Redesigning a nanobody against a RelE/StbE family toxin

The starting design is a 113-residue nanobody that uses its CDRs and part of its framework to sit against strands, loops and a bit of helix on the target, a bacterial type II toxin-antitoxin mRNA interferase toxin of the RelE/StbE family.

Target sequence: MKLNWSSSYKRAFKRTVKINPDAQQKIITVMEKLSIDPFSLELKTHKLKGILENSWACAAGYDLRIIFNFVKNTETSEAEILLIDIGTHDQVY

Starting nanobody: QVQLQESGGGLVQAGGSLRLSCAASGNTLSGADAGWYRQAPGKEREFVAAILEFDRAIYADSVKGRFTISRDNAKNTVYLQMNSLKPEDTAVYYCASFDYGYWGQGTQVTVSS

Folding the sequences together gives this model.
């Protein structure tokens, strides 16, 4: 499943890796797993509530969560992932 | 309290078809994000299919083109139509609700060669 980087995700990723450089490889590994099998049990993918009701989260190690949406490619009708944000539990919940 | 109840499992020959049902009590699956997982003996539970908002479906690559997830909101039920079954599809199939975090108890599917 294709991953699309939002501008907000690019900024959050850069900030997160700057603060915790050791997290970079784990985040990249989790993103690869997300593109292959977003509902894999190890990702702990779950639907968010409240103002983020249409968004999903998965675990990215180091108390980090990746926030994302499922979107539809208008040309292929295939499901794709739009990466929205990354941060600690307190930053994204 | 919600309970999810799977049904429709059984023994089928390779190339055959089955339709699994997942009925909810207490809460509705209507409009909810729900899915199917399966667990073969000695393996970890794995994703099969999900039905999301506006009946958008997502499938594991191993079942794409053979399995179809759907729902009937009037019956509060999610279905998994399994066609062209293979012996490697043999597993216990579990229904899950992503909105409420509930799991069913599972239904056995056995595909003989």
């Amino acid at each position: 499943m294709k991953l699309n980087w939002s501008s907000s995700y690019k900024r959050a990723f850069k900030r997160t890796v700057k603060i915790n450089p050791d997290a970079q490889q784990k985040i990249i590994t989790v993103m690869e797993k997300l593109s292959i099998d977003p509902f894999s049990l190890e990702l702990k993918t779950h639907k968010l509530k409240g103002i983020l009701e249409n968004s999903w989260a998965c675990a990215a190690g180091y108390d980090l969560r990746i926030i994302f949406n499922f979107v539809k490619n208008t040309e292929t009708s295939e499901a794709e992932i739009l990466l929205i944000d990354i941060g600690t539990h307190d930053q994204v919940y | 309290q919600v309970q999810l109840q799977e049904s429709g499992g059984g023994l089928v020959q390779a190339g055959g078809s089955l339709r699994l049902s997942c009925a909810a009590s207490g809460n509705t699956l209507s409009g909810a994000d729900a899915g199917w997982y399966r667990q073969a003996p000695g393996k970890e539970r794995e994703f099969v299919a999900a039905i999301l908002e506006f009946d958008r479906a997502i499938y594991a690559d191993s079942v794409k083109g053979r399995f179809t997830i759907s729902r009937d909101n009037a019956k509060n039920t999610v279905y998994l139509q399994m066609n062209s079954l293979k012996p490697e599809d043999t597993a216990v199939y579990y229904c899950a609700s992503f909105d409420y975090g509930y799991w069913g108890q599972g239904t056995q599917v056995t595909v003989s060669s």

All structures and outcomes here are computed, and none has been checked by experiment. Numbering is sequential along each chain, not an antibody scheme.

The binder's Y37, F47, A50, I58 and F98 gather around target F39, while its Y37, R45 and W103 cover target L41. Binder D33, L52 and F98 meet target W56, and binder L52, R56 and I58 meet target F70. Binder D33 and D99 form salt bridges with target K47.

The first step is R to I at position 56 in CDR2, where the arginine hydrogen-bonds to the backbone of target F70. The variant looks like a far better binder in the prediction than the starting design, and becomes the running best. The isoleucine lies against target V71 and K72. A compact hydrophobic group probably suits this strand better than a long, flexible cation beside a lysine.

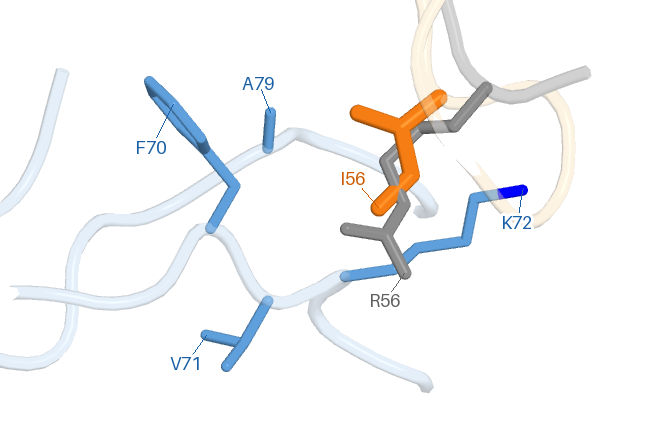
R to I at position 56 near target F70, V71, K72 and A79, with the old side chain gray, the new one orange and target residues blue. Throughout, dashed lines are the polar contacts of just the one model drawn; the text counts only contacts that most of the models share.

Next comes F to I at position 98 in CDR3, whose ring rests on target F39 and W56. Predicted affinity decreases, so the phenylalanine stays. Isoleucine reaches both aromatics, but binder D33 loses its close contact with target K47, D99 its salt bridge there, and I56 its contact with target K72. A new bridge from binder E53 to that K47 apparently doesn't compensate. A broad ring may seat the binder better.

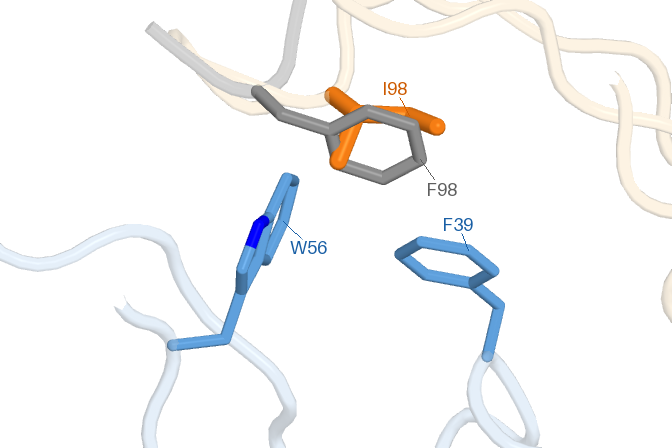
F to I at position 98, with target F39 and W56.

Step three is L to I at position 52, a CDR2 residue nestled against target F39, W56 and F70. In the model this seems to leave complex formation about unaffected, and leucine is retained. The isomer keeps the target's W56 and F70 while letting go of F39, so similar size and greasiness are presumably enough.

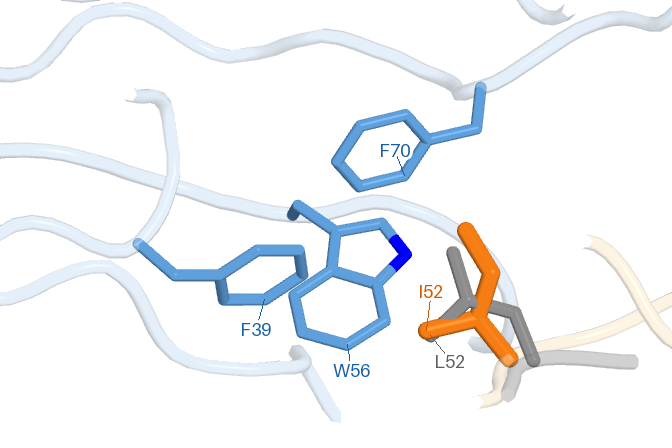
L to I at position 52, with target F39, W56 and F70.

Then we have I to F at position 56, replacing the side chain that touches target V71 and K72. The mutation impairs predicted binding and is dropped. The ring contacts target K72 and A79 but not V71, which suggests that shape matters here as well as hydrophobicity.

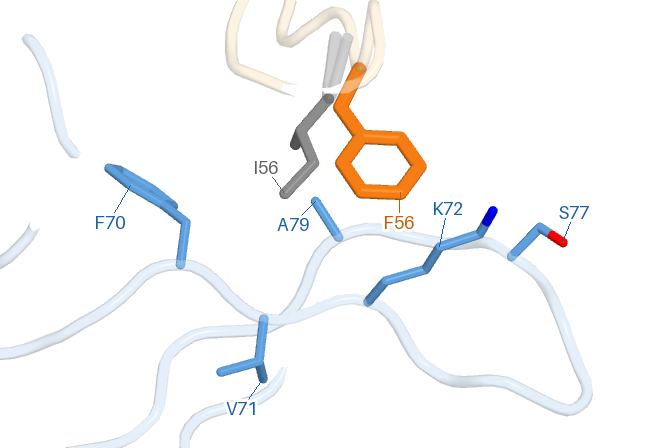
I to F at position 56, with target F70, V71, K72, S77 and A79.

Step five is F to L at position 54, a CDR2 residue that only grazes target K72. The variant will presumably bind on par with the running best, which stays as it is. Leucine is just as peripheral, so this side chain probably contributes little. Binder E53 gains a salt bridge to target K47, without evident benefit.

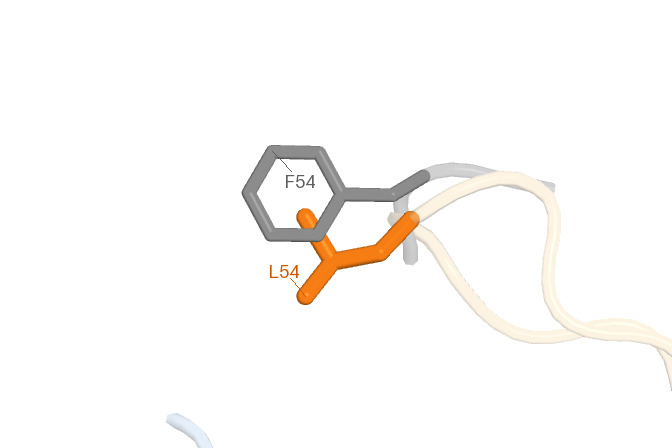
F to L at position 54, with no target residue near enough to draw.

Now take E to R at position 53 in CDR2, where the glutamate makes only slight contact with target N54. Per the model, binding moves upward, and this becomes the running best. The arginine hydrogen-bonds to target N54, and binder D99 settles against target K47. Those gains seem to outweigh placing a positive charge near that lysine.

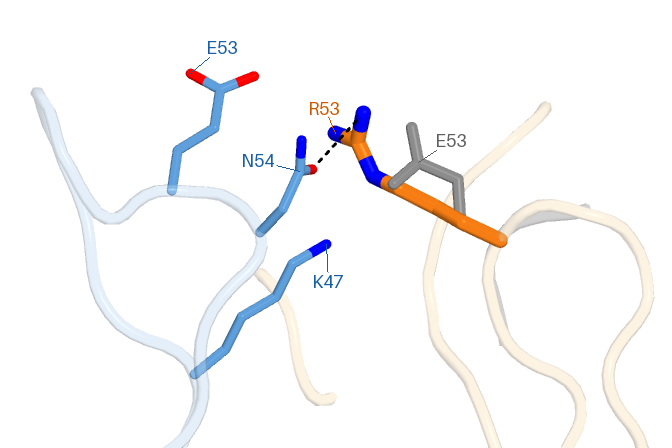
E to R at position 53, with target K47, E53 and N54.

Step seven is L to K at position 52, amid target F39, W56 and F70. This looks like a far worse predicted binder than the running best and is discarded. The model can't place it reliably, so there are no contacts to read. The cost of burying a charge among aromatic rings is a likely cause.

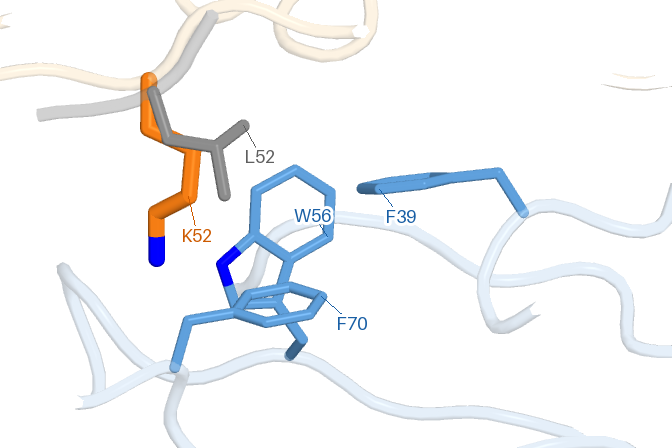
L to K at position 52, with target F39, W56 and F70.

The next step pairs A to I at position 57 in CDR2 with F to W at position 98. The alanine just brushes target A79, and the phenylalanine lies on target F39 and W56. Computed affinity increases, and both mutations join the running best. Binder I57 remains marginal, W98 keeps both aromatic partners, and binder D55 gains a backbone hydrogen bond to target K72. A larger ring helping would fit the earlier isoleucine result at 98, but neither mutation is tested alone, so the credit can't be assigned.

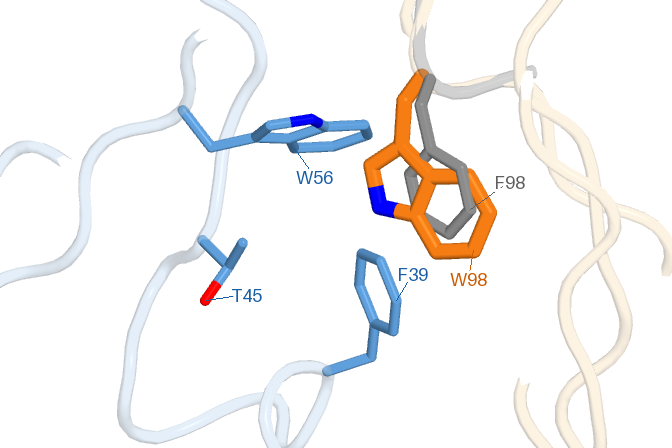
F to W at position 98, with target F39, T45 and W56.

Step nine combines A to V at position 50 in CDR2 with R to S at position 53, residues that touch target F39 and N54 respectively. The pair is predicted to disfavor complex formation, and neither is kept. Valine still meets target F39, serine finds no lasting partner, and binder D99 sits less closely against target K47. Lost reach at 53, crowding at 50, or both could be responsible.

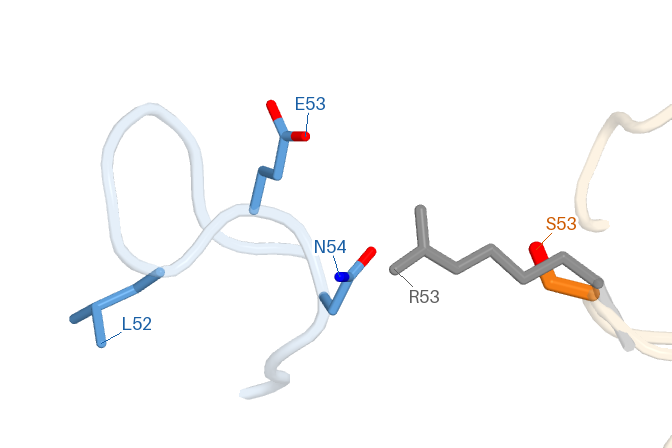
R to S at position 53, with target L52, E53 and N54.

Then comes L to Y at position 52, again in the patch formed by target F39, W56 and F70. It severely impairs modelled binding, so leucine stays. No trustworthy arrangement of the complex emerges. My guess is that the space is too tight for a rigid ring with a polar tip.

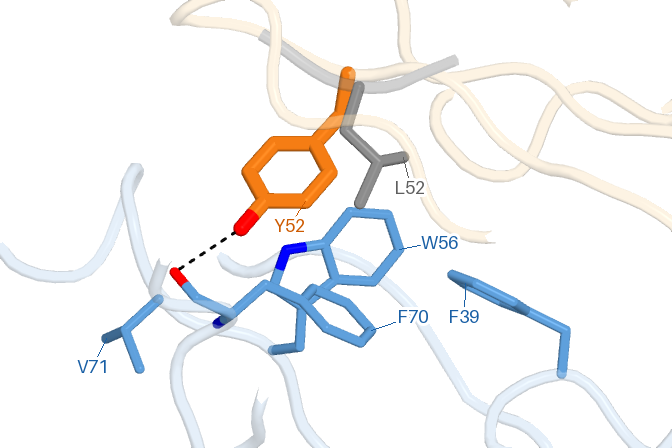
L to Y at position 52, with target F39, W56, F70 and V71.

Step eleven is D to G at position 33 in CDR1. The aspartate touches target W56 and K47 and forms a salt bridge with the latter. The variant is expected to bind more weakly than the running best and is set aside. Glycine holds no steady contact, and although binder A32 moves against target K47, binder D99 loses both its close contact and its salt bridge there. The backbone bond from binder D55 to target K72 goes too. The two aspartates may hold the lysine cooperatively.

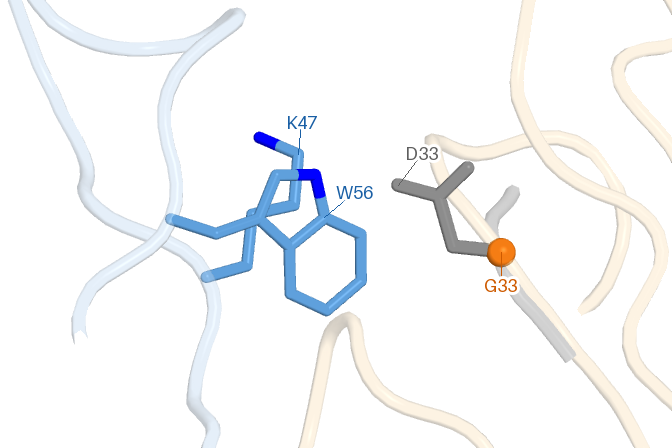
D to G at position 33, with target K47 and W56.

Next is L to M at position 52, where leucine contacts target F39, W56 and F70. Per the model, binding moves downward, and the running best is unchanged. Methionine reaches the same rings, so the contacts don't explain the drop. Perhaps a flexible, unbranched chain fills the space less snugly.

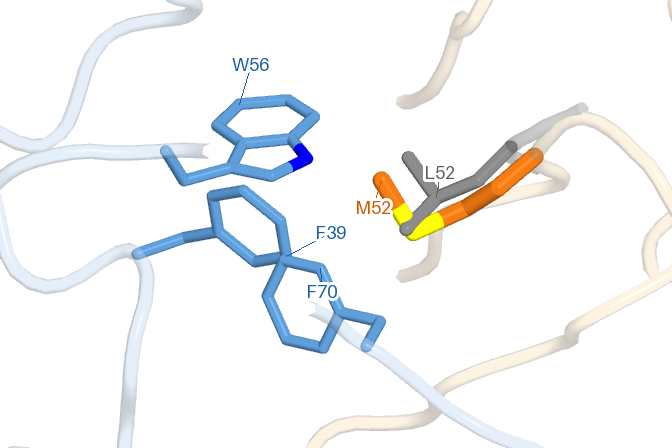
L to M at position 52, with target F39, W56 and F70.

Step thirteen puts L to D at position 52, against the same target aromatics. This looks like a far worse binder in the prediction and isn't carried forward. Aspartate hardly reaches target W56 and F70. Binder F54 picks up target N54, but binder F54, D55 and I56 all lose interactions with target K72. A charge in this nonpolar spot probably unsettles the adjoining loop.

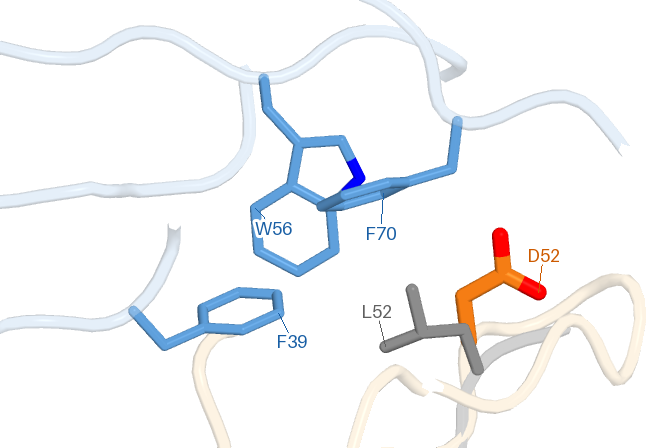
L to D at position 52, with target F39, W56 and F70.

Then there is I to P at position 56, which in the running best touches target F70, V71, K72 and A79. Predicted affinity decreases, so isoleucine remains. Proline keeps all of these but K72, and binder D55 gains contact with target F70. However, the backbone bonds from binder F54 and D55 to target K72 disappear, and binder D99 loosens against target K47. Proline's constrained backbone likely reshapes the loop.

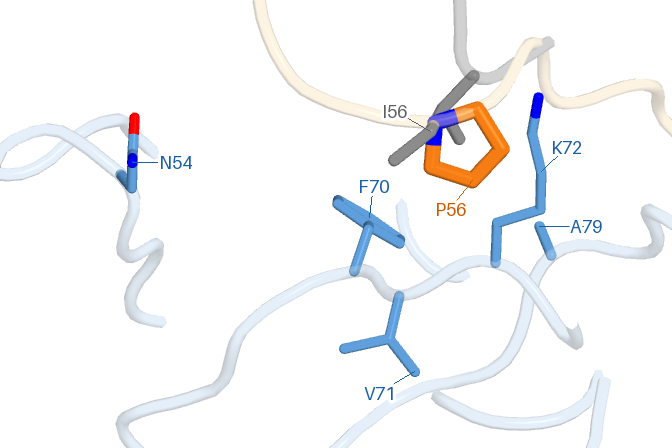
I to P at position 56, with target N54, F70, V71, K72 and A79.

Step fifteen couples D to A at position 33 with A to T at position 50. The aspartate engages target K47 and W56, and the alanine target F39. Together they seem to strongly disfavor complex formation in the model, and both are dropped. The placement is too uncertain to interpret. Losing the salt bridge and crowding target F39 are both plausible, and this step can't separate them.

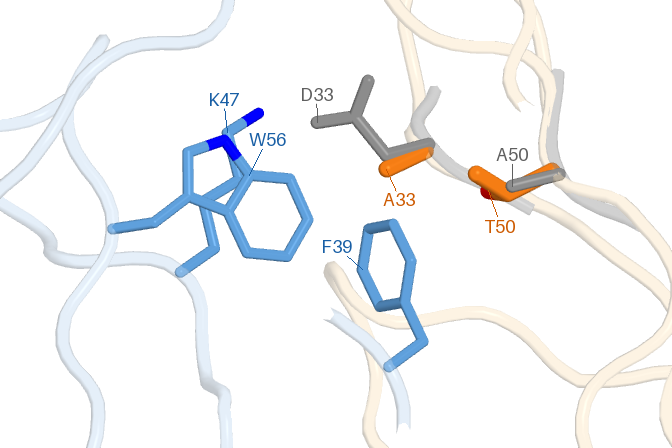
D to A at position 33 and A to T at position 50, with target F39, K47 and W56.

Step sixteen is D to R at position 55 in CDR2, whose backbone hydrogen-bonds to target K72. The mutation doesn't appreciably move predicted binding, and aspartate is kept. The bond survives, which may be why the charge reversal is tolerated. Binder F54 trades its backbone bond to target K72 for contact with target N54, and binder I56 loses touch with that lysine.

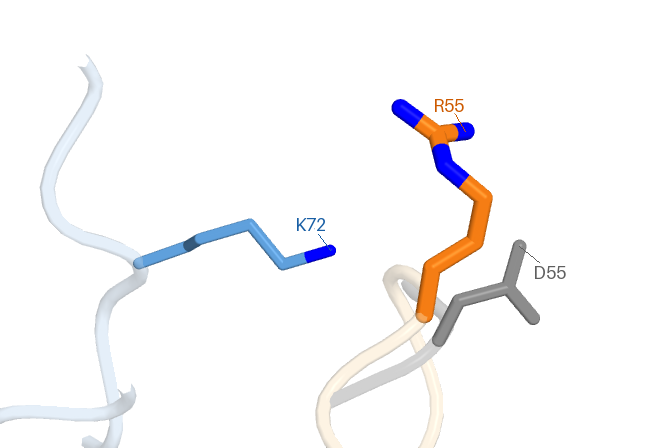
D to R at position 55, with target K72.

The best design overall comes from step eight, carrying E to R at position 53, R to I at 56, A to I at 57 and F to W at 98. It is predicted to bind far better than the start, with a confidently modelled interface.

Final nanobody: QVQLQESGGGLVQAGGSLRLSCAASGNTLSGADAGWYRQAPGKEREFVAAILRFDIIIYADSVKGRFTISRDNAKNTVYLQMNSLKPEDTAVYYCASWDYGYWGQGTQVTVSS

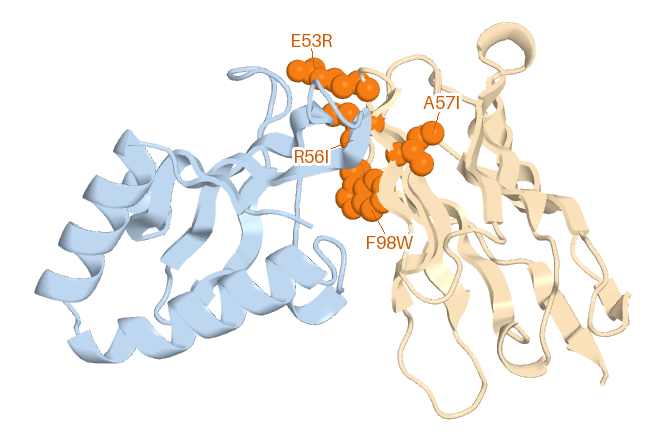
The final complex, with the target pale blue, the binder pale orange and side chains that differ from the start as orange spheres.

For this target, the predictions favor a closely fitted hydrophobic core against its F39, W56 and F70: leucine or isoleucine at binder position 52 and an aromatic at 98, with the framework covering target F39 and L41. They favor isoleucine at binder 56 along the target's F70 to K72 stretch, binder aspartates at 33 and 99 around target K47, and arginine at binder 53 reaching target N54. Binder 54 and 55 contribute through the backbone and tolerate the swaps tried. Alanine is the cautious choice at binder 50, though larger residues there appear only in paired mutations. The things to avoid in the binder are a charge, tyrosine or methionine at 52, arginine, phenylalanine or proline at 56, isoleucine at 98, and losing the aspartate at 33.